The binder covers a strongly acidic surface of the BppU N-terminal domain-containing protein from Megasphaera elsdenii, where loops rich in glutamate and aspartate lie beside strands bearing tyrosines.

Target: MAKIKQTTPTHDFVVPQGEDFIFQLKLYTGDNTGKQPLNITGYQFRCEVREEAGDDSPAMTADCHIVNNVSGIVEIHFKADDSDTLELDGTYYGELSQYTYDVFEVDSDGLEKRILCGYLYVSPSVSNR

Starting antibody Fv: VH: QVQLVQSGAELKKPGSSVKVSCKASGYTFTGHSMNWVKQAPGQGLEWIGRIRPRSGRTHYNQDFKDKATLTVDKSTNTAYMELSSLRSEDTAVYYCARSEGVTIQDWGQGTLVTVSS VL: DIQMTQSPSTLSASVGDRVTITCKASENIDLFLSWYQQKPGKAPKLLIYGADKLETGVPSRFSGSGSGTDFTLTISSLQPDDFATYYCGQSIFPPPTFGQGTKVEVK

Predicted structure:
Amino acid sequence: MAKIKQTTPTHDFVVPQGEDFIFQLKLYTGDNTGKQPLNITGYQFRCEVREEAGDDSPAMTADCHIVNNVSGIVEIHFKADDSDTLELDGTYYGELSQYTYDVFEVDSDGLEKRILCGYLYVSPSVSNR
Amino acid sequence: QVQLVQSGAELKKPGSSVKVSCKASGYTFTGHSMNWVKQAPGQGLEWIGRIRPRSGRTHYNQDFKDKATLTVDKSTNTAYMELSSLRSEDTAVYYCARSEGVTIQDWGQGTLVTVSS
Amino acid sequence: DIQMTQSPSTLSASVGDRVTITCKASENIDLFLSWYQQKPGKAPKLLIYGADKLETGVPSRFSGSGSGTDFTLTISSLQPDDFATYYCGQSIFPPPTFGQGTKVEVK
Repeated sequence: MAKIKQTTPTHDFVVPQGEDFIFQLKLYTGDNTGKQPLNITGYQFRCEVREEAGDDSPAMTADCHIVNNVSGIVEIHFKADDSDTLELDGTYYGELSQYTYDVFEVDSDGLEKRILCGYLYVSPSVSNR
Repeated sequence: QVQLVQSGAELKKPGSSVKVSCKASGYTFTGHSMNWVKQAPGQGLEWIGRIRPRSGRTHYNQDFKDKATLTVDKSTNTAYMELSSLRSEDTAVYYCARSEGVTIQDWGQGTLVTVSS
Repeated sequence: DIQMTQSPSTLSASVGDRVTITCKASENIDLFLSWYQQKPGKAPKLLIYGADKLETGVPSRFSGSGSGTDFTLTISSLQPDDFATYYCGQSIFPPPTFGQGTKVEVK
């Protein structure tokens, strides 16, 4: 019996709690050979963060917006106010707490695809905000 | 100095319930998850679940989701585990243990629960 | 669930011996492995976290190594205080899981 493996690209982040943390995704057609920037006009994106993948509701939802639709650039924003509400397993900045996340794209026809997943490690902040 | 002090040993009849306490001191109680771990006589360690003290949010090992209920009292820095519908296989030492980062780090002294007919 | 398998289950040794205990995870857990020592009637005590980092107050004769799925605890020169049961564990990938234990006993 062949094993089924998940094929979504993975990337783990370390984010300070209470900091606006922003990164961009560049999306391409095809694989490494001959790929072109994906035109994401009419696409939507969703990024949810959970303690465990099976939780009924997200611990937070990141903002996603298209920066350049022709070049396939979307920006994901973990907002400071949202991450400030996350419960952690430590009070010292070196004591990272693990959350899980994924990013879904919804193409112009409404088809959904998971395009990135991984862990979000949250670092406690010293300063009160 | 982190300390976790658990309630004393319990002798229970089958079908009853028990509530074990774990009083925490020496750290910010709401800043760390509290875990509970079972060790049956002569056996290894089995994770029961954890509780986020600020919200009371819990996650359970599937084997214990109908057996254990975790709660906290933030005013007394105390975590509780209630075991329901006790059976002989629930006889074990039960530990509370504090998470620090991604590690289960500081352990209580354990509470022996004996279930006997 | 990630299964943690320790080897050996029981080990007979004398004071001064070099002792090696292995732990194998069923899935890649990177460096997120802990080692615990437990003596009869006592709670587990954290010895090593992050695969190779000694917890405060743990003697330097204890060391850890490994990454991914294969991990080792080494006691370079066994002392009388080291006869105990040792557990590996991971708590980063739900649910947290522990090895079945390795009892180190007097030869």

The structures and binding effects described here come from a prediction model, so treat them as plausible estimates that no experiment has checked. Numbering is sequential along each chain. Binder residues are marked VH or VL, and unmarked residues belong to the target.

At the start, all three VH CDRs meet the loop around D89. CDR-H2 also reaches E51, E52 and D55, while CDR-L3 rests against Q98, Y119 and Y121.

What does reversing a charge in CDR-H3 with VH E100R do?

Result: The mutant is a far better predicted binder and becomes the current lead. The old glutamate sits close to E95, acid against acid. Arginine also lies against E95, without forming a salt bridge, so relief of repulsion is the likely benefit.

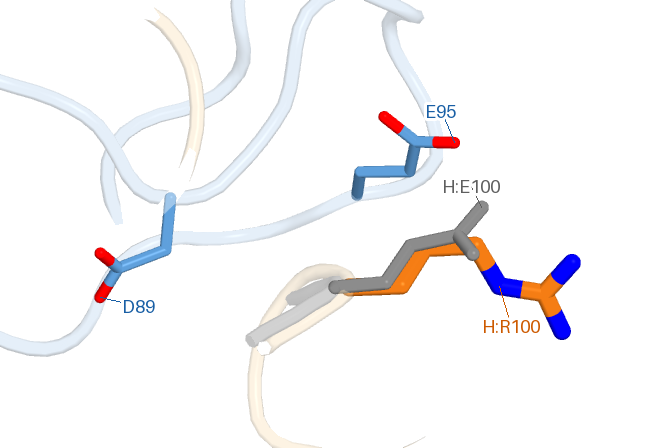
VH E100R near D89 and E95, with the old side chain gray, the new one orange and target residues blue. These views use one predicted model apiece and draw its polar contacts as dashes; the text goes by what most predictions agree on, which may be fewer bonds.

How about VH H32N/R57T, in CDR-H1 and CDR-H2?

Result: This is a much poorer predicted binder. VH T57 gives up the arginine's salt bridges to E51 and D55. VH N32 keeps a hydrogen bond to the D89 backbone but loses its packing against D89 and G90. Either loss could matter.

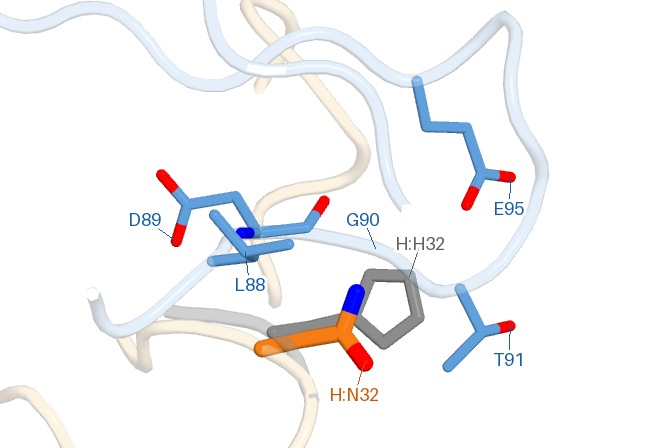
VH H32N with target D89, G90 and T91.

Suppose we make VH T28P/R100K?

Result: Predicted binding is about the same, and the current lead stays. In CDR-H1, VH P28 picks up contact with T91. VH K100 forms a salt bridge to E95, while VH R50 loses its bridge to E52. Either positive side chain seems acceptable beside E95.

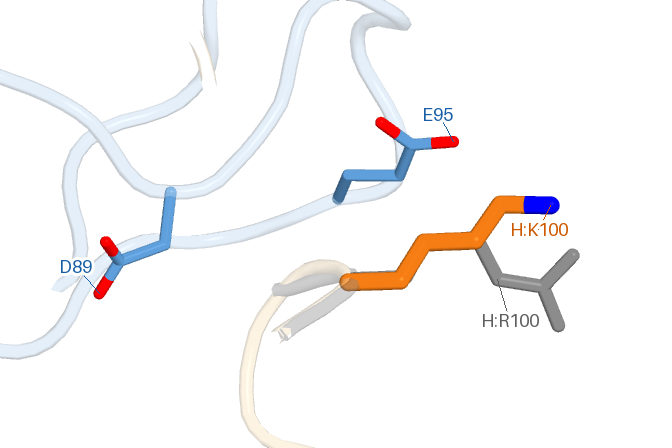
VH R100K with target D89 and E95.

What happens with VH R52H/VL F93Q, in CDR-H2 and CDR-L3?

Result: We get a poorer predicted binder. Histidine, shorter and mostly neutral, loses the arginine's salt bridges to E51 and D89 and its hydrogen bond to Y99. VL Q93 only grazes Y119, where phenylalanine packs. The lost charge is a natural suspect, but the two effects cannot be separated.

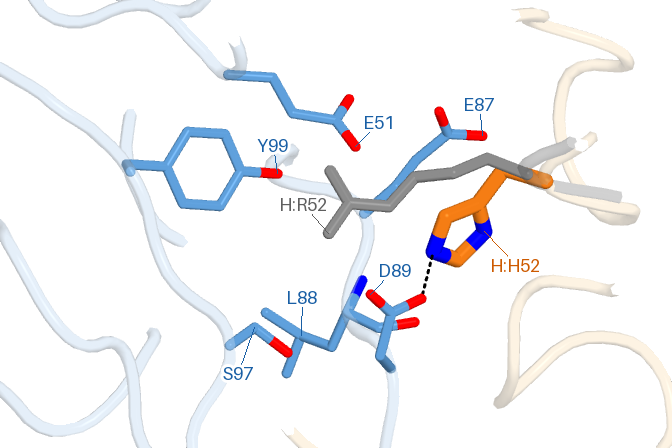
VH R52H among target E51, E87, D89 and Y99.

What if those loops each receive an asparagine, as VH R57N/VL F93N?

Result: The pair makes a better predicted binder, now the current lead. VH N57 trades salt bridges to E51 and D55 for a hydrogen bond and packing with E51. VL N93 hydrogen-bonds to Y119 in place of aromatic packing. Both amides find polar partners, and either may account for the gain.

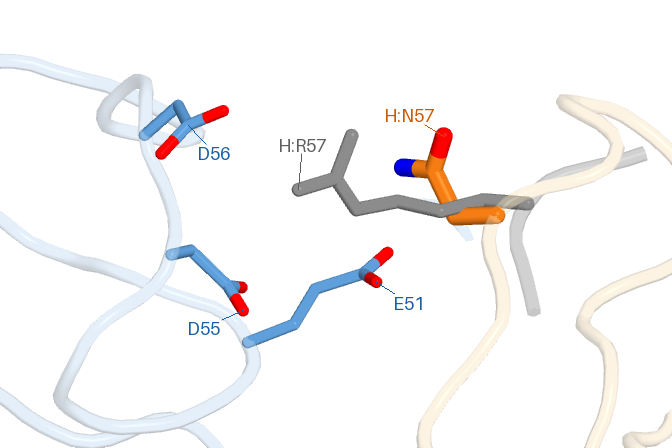
VH R57N with target E51 and D55.

Where does VH G31D/VL I92V take us?

Result: It is neither a better nor a poorer predicted binder, and we set it aside. In CDR-H1, VH D31 retains the backbone hydrogen bond with G90 and adds contact with T91. In CDR-L3, the shorter valine lets go of Y121, which VL F32 now touches.

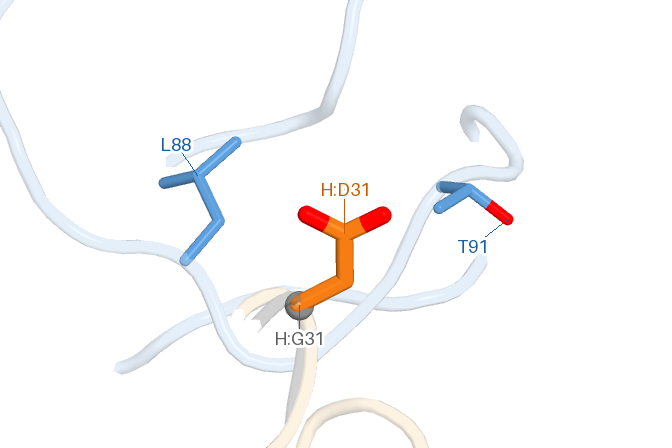
VH G31D with target L88 and T91.

And that valine alongside a CDR-H3 change, in VH Q105L/VL I92V?

Result: The mutant is a comparable predicted binder, so the current lead holds. Neither residue at VH 105 makes lasting contact with the target. Here VL V92 keeps both the backbone bond to Q98 and the packing against Y121.

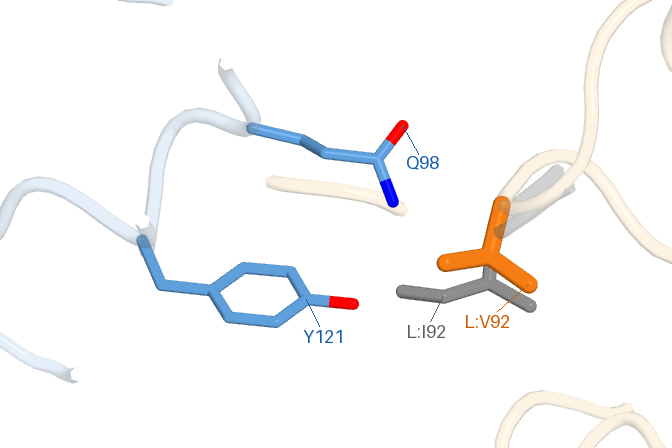
VL I92V with target Q98 and Y121.

What does VH G31D do alone?

Result: Predicted binding is essentially unchanged, and the change is not kept. The G90 bond again survives, and aspartate again meets T91. A bond between backbones needs no particular side chain, which may explain the tolerance.

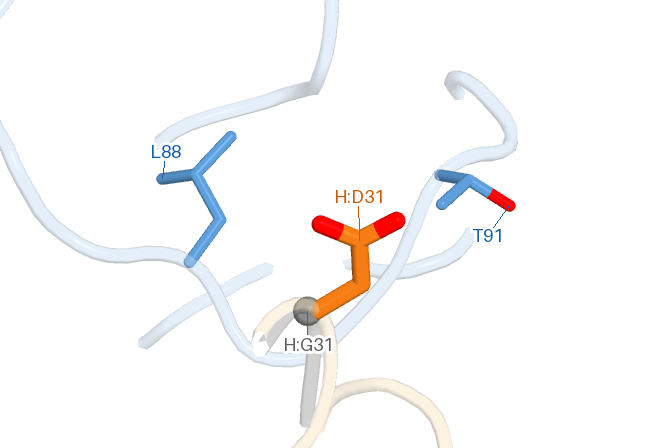
The single change VH G31D beside target L88 and T91.

How does the interface respond to VH R52D/G101P?

Result: The mutant is a far poorer predicted binder, with no reliable placement on the target from which to read contacts. Chemistry suggests two causes. Aspartate would face the arginine's former acidic partners, E51 and D89. Proline lacks an amide hydrogen and constrains CDR-H3 just where glycine bonds to the D89 backbone.

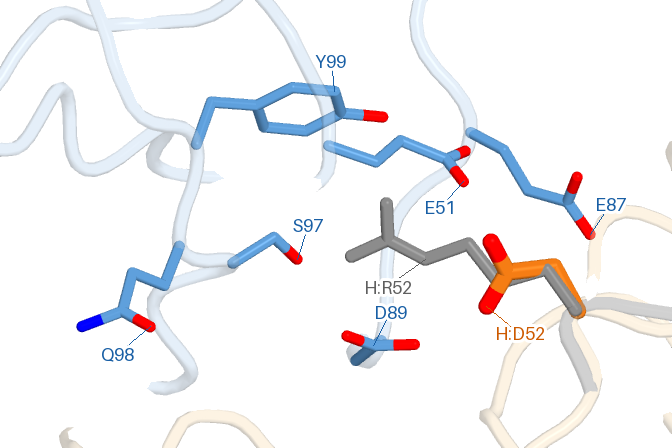
VH R52D laid onto the earlier pose, near target E51, E87, D89 and Y99.

What would you expect from VH N57Y/H59N, both in CDR-H2?

Result: A poorer predicted binder emerges. Tyrosine hydrogen-bonds to D55, replacing the asparagine's bond to E51. VH N59 bonds to E52 but gives up histidine's bond to D55 and its packing across E51, E52 and D55. The new contacts apparently do not repay the old.

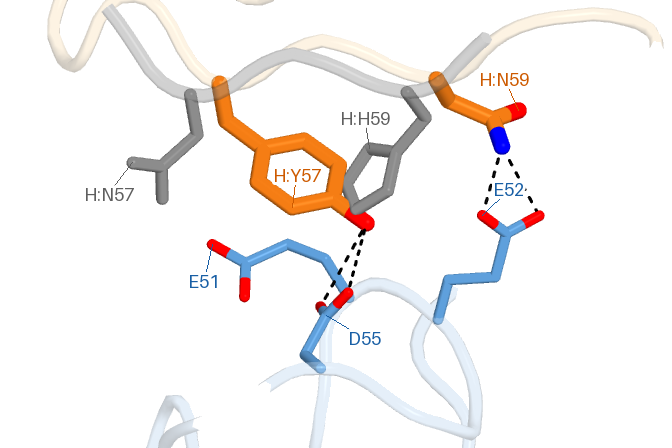
VH N57Y/H59N with target E51, E52 and D55.

What about VH S33T/G101E, at two positions touching D89?

Result: This is a much poorer predicted binder. Both positions keep their D89 bonds, and the glutamate even adds contacts with E95 and L96, so the local contacts explain little. Placing an acid beside E95 may be costly, as may the hydrogen bonds lost by VH H32 and VH N57.

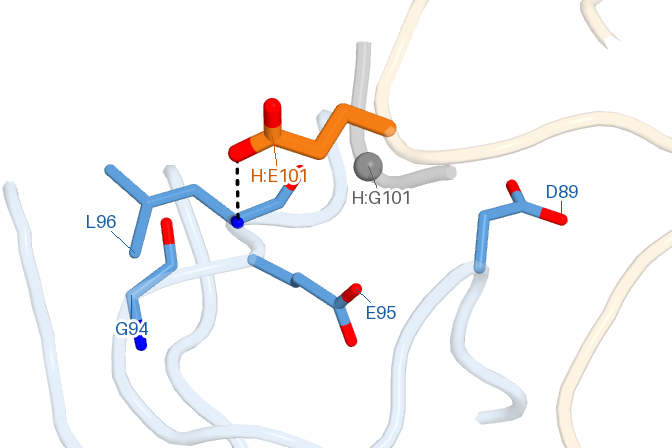
VH G101E with target D89, E95 and L96.

How does VH S33G/I104R fare?

Result: It is a better predicted binder and takes over as the current lead. In CDR-H1, glycine drops serine's side-chain bond to D89 but keeps the backbone one, while VH R50 and VH S99 gain contacts with D89. In CDR-H3, VH 104 has no stable target contact before or after. Extra room near D89 or longer-range attraction to the acidic surface could help, but neither change is tested alone.

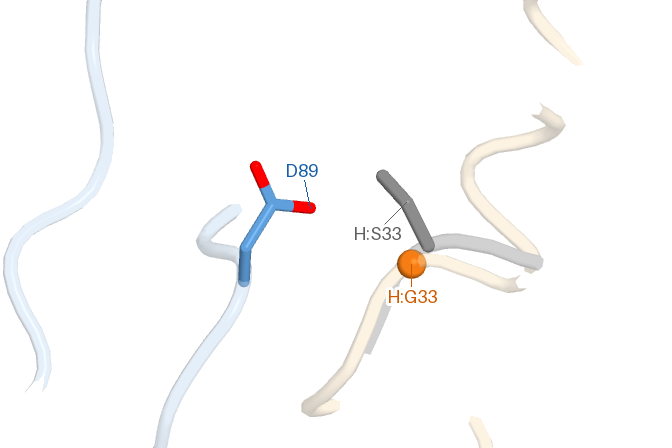
VH S33G with target D89.

What follows from swapping an amide for a hydrophobic branch with VH N57V?

Result: Valine gives a poorer predicted binder. Its side chain cannot hydrogen-bond to E51 and scarcely reaches it, which suggests that the asparagine's bond is useful.

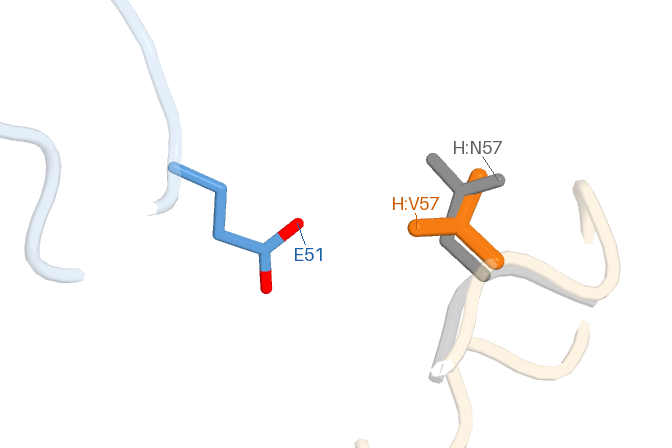
VH N57V with target E51.

Suppose we try longer side chains, with VH S55R/VL I92M?

Result: The mutant is a poorer predicted binder. In CDR-H2, arginine reaches the T85 backbone but loses serine's side-chain bond to E87. Methionine loses the packing against Y121, and VH R50 loses its salt bridges. Added positive charge evidently guarantees nothing, although either change could be responsible.

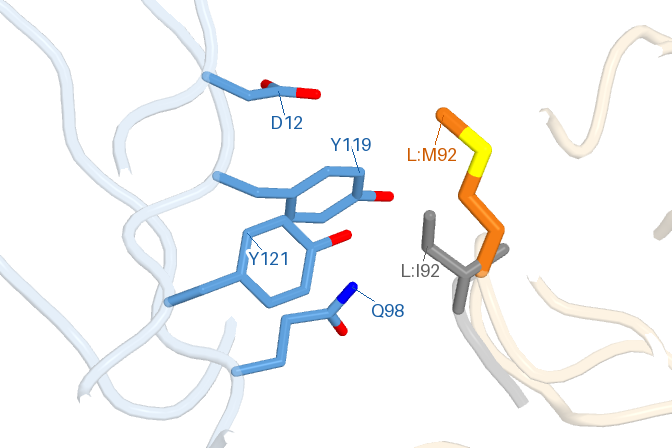
VL I92M with target Q98, Y119 and Y121.

What does VH R100P do to CDR-H3?

Result: It yields a far poorer predicted binder. In the current lead this arginine only brushes D89 and E95, so little direct contact is at stake. Yet with proline the binder shifts, and the VH G31 backbone switches partners from G90 to L88. Proline probably distorts the loop, and the missing charge may add to the cost.

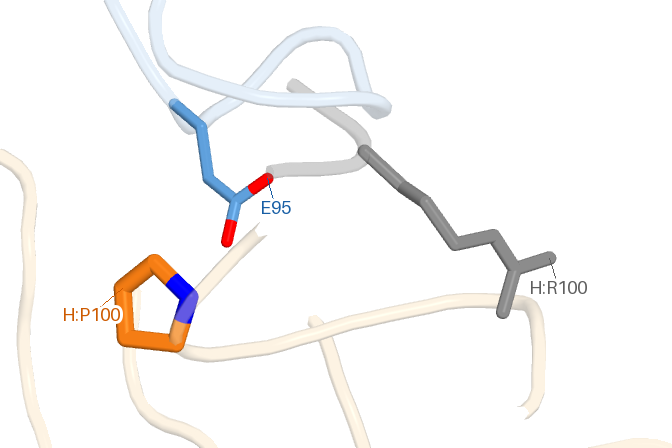
VH R100P near target E95, with the old binder laid onto the new pose.

And what of VH H59L?

Result: Leucine makes a poorer predicted binder. It still touches E52 but loses E51 and the hydrogen bond to D55, while VH R50 swaps its bridges with E52 and D89 for one with E51. A nonpolar side chain seems ill suited to this acidic cluster.

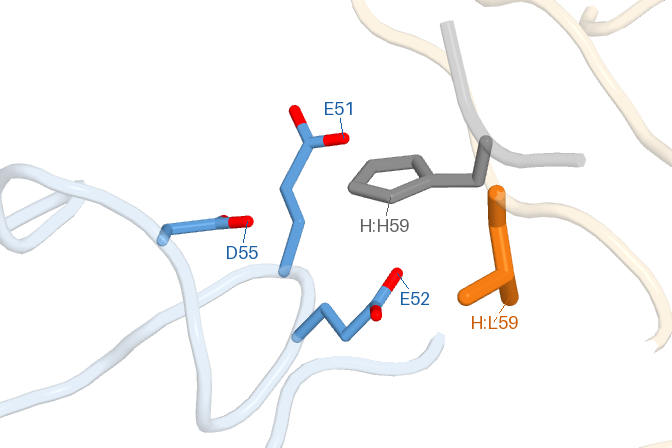
VH H59L with target E51, E52 and D55.

The best design overall carries VH S33G/R57N/E100R/I104R and VL F93N. It is a far better predicted binder than the start, with a confidently modelled interface.

Final design: VH: QVQLVQSGAELKKPGSSVKVSCKASGYTFTGHGMNWVKQAPGQGLEWIGRIRPRSGNTHYNQDFKDKATLTVDKSTNTAYMELSSLRSEDTAVYYCARSRGVTRQDWGQGTLVTVSS VL: DIQMTQSPSTLSASVGDRVTITCKASENIDLFLSWYQQKPGKAPKLLIYGADKLETGVPSRFSGSGSGTDFTLTISSLQPDDFATYYCGQSINPPPTFGQGTKVEVK

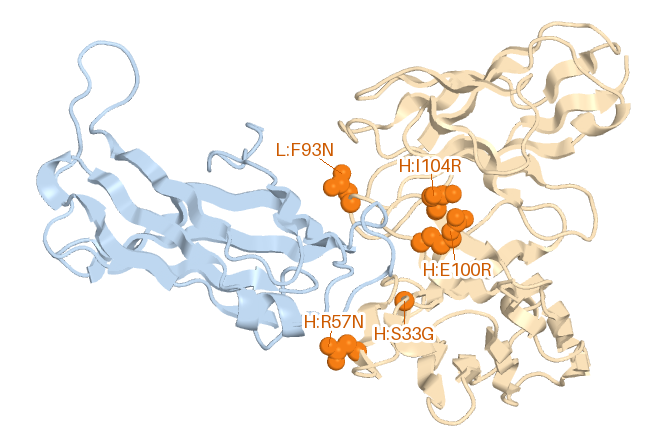
The final complex, with the target pale blue, the binder pale orange and side chains that differ from the start as orange spheres.

So what does this target want? The predictions favor arginine at VH 52, bridging E51 and D89 with VH R50 alongside, and arginine or lysine at VH 100 near E95. They favor well-fitted hydrogen bonders along CDR-H2: VH S55 for E87, VH N57 for E51 and VH H59 for D55. Glycines at VH 33 and VH 101 hold D89 through their backbones. On the strands, isoleucine or valine serves at VL 92, and VL N93 bonds to Y119. Several of these preferences rest on paired changes, and those at VH 57, VH 59 and VH 100 are the most directly tested.

The predictions argue against acids at VH 52, VH 100 or VH 101, proline at VH 100 or VH 101, and hydrophobic replacements at VH 57 or VH 59. Even on this acidic surface, a neutral side chain with a well-placed hydrogen bond can belong in the better predicted binder.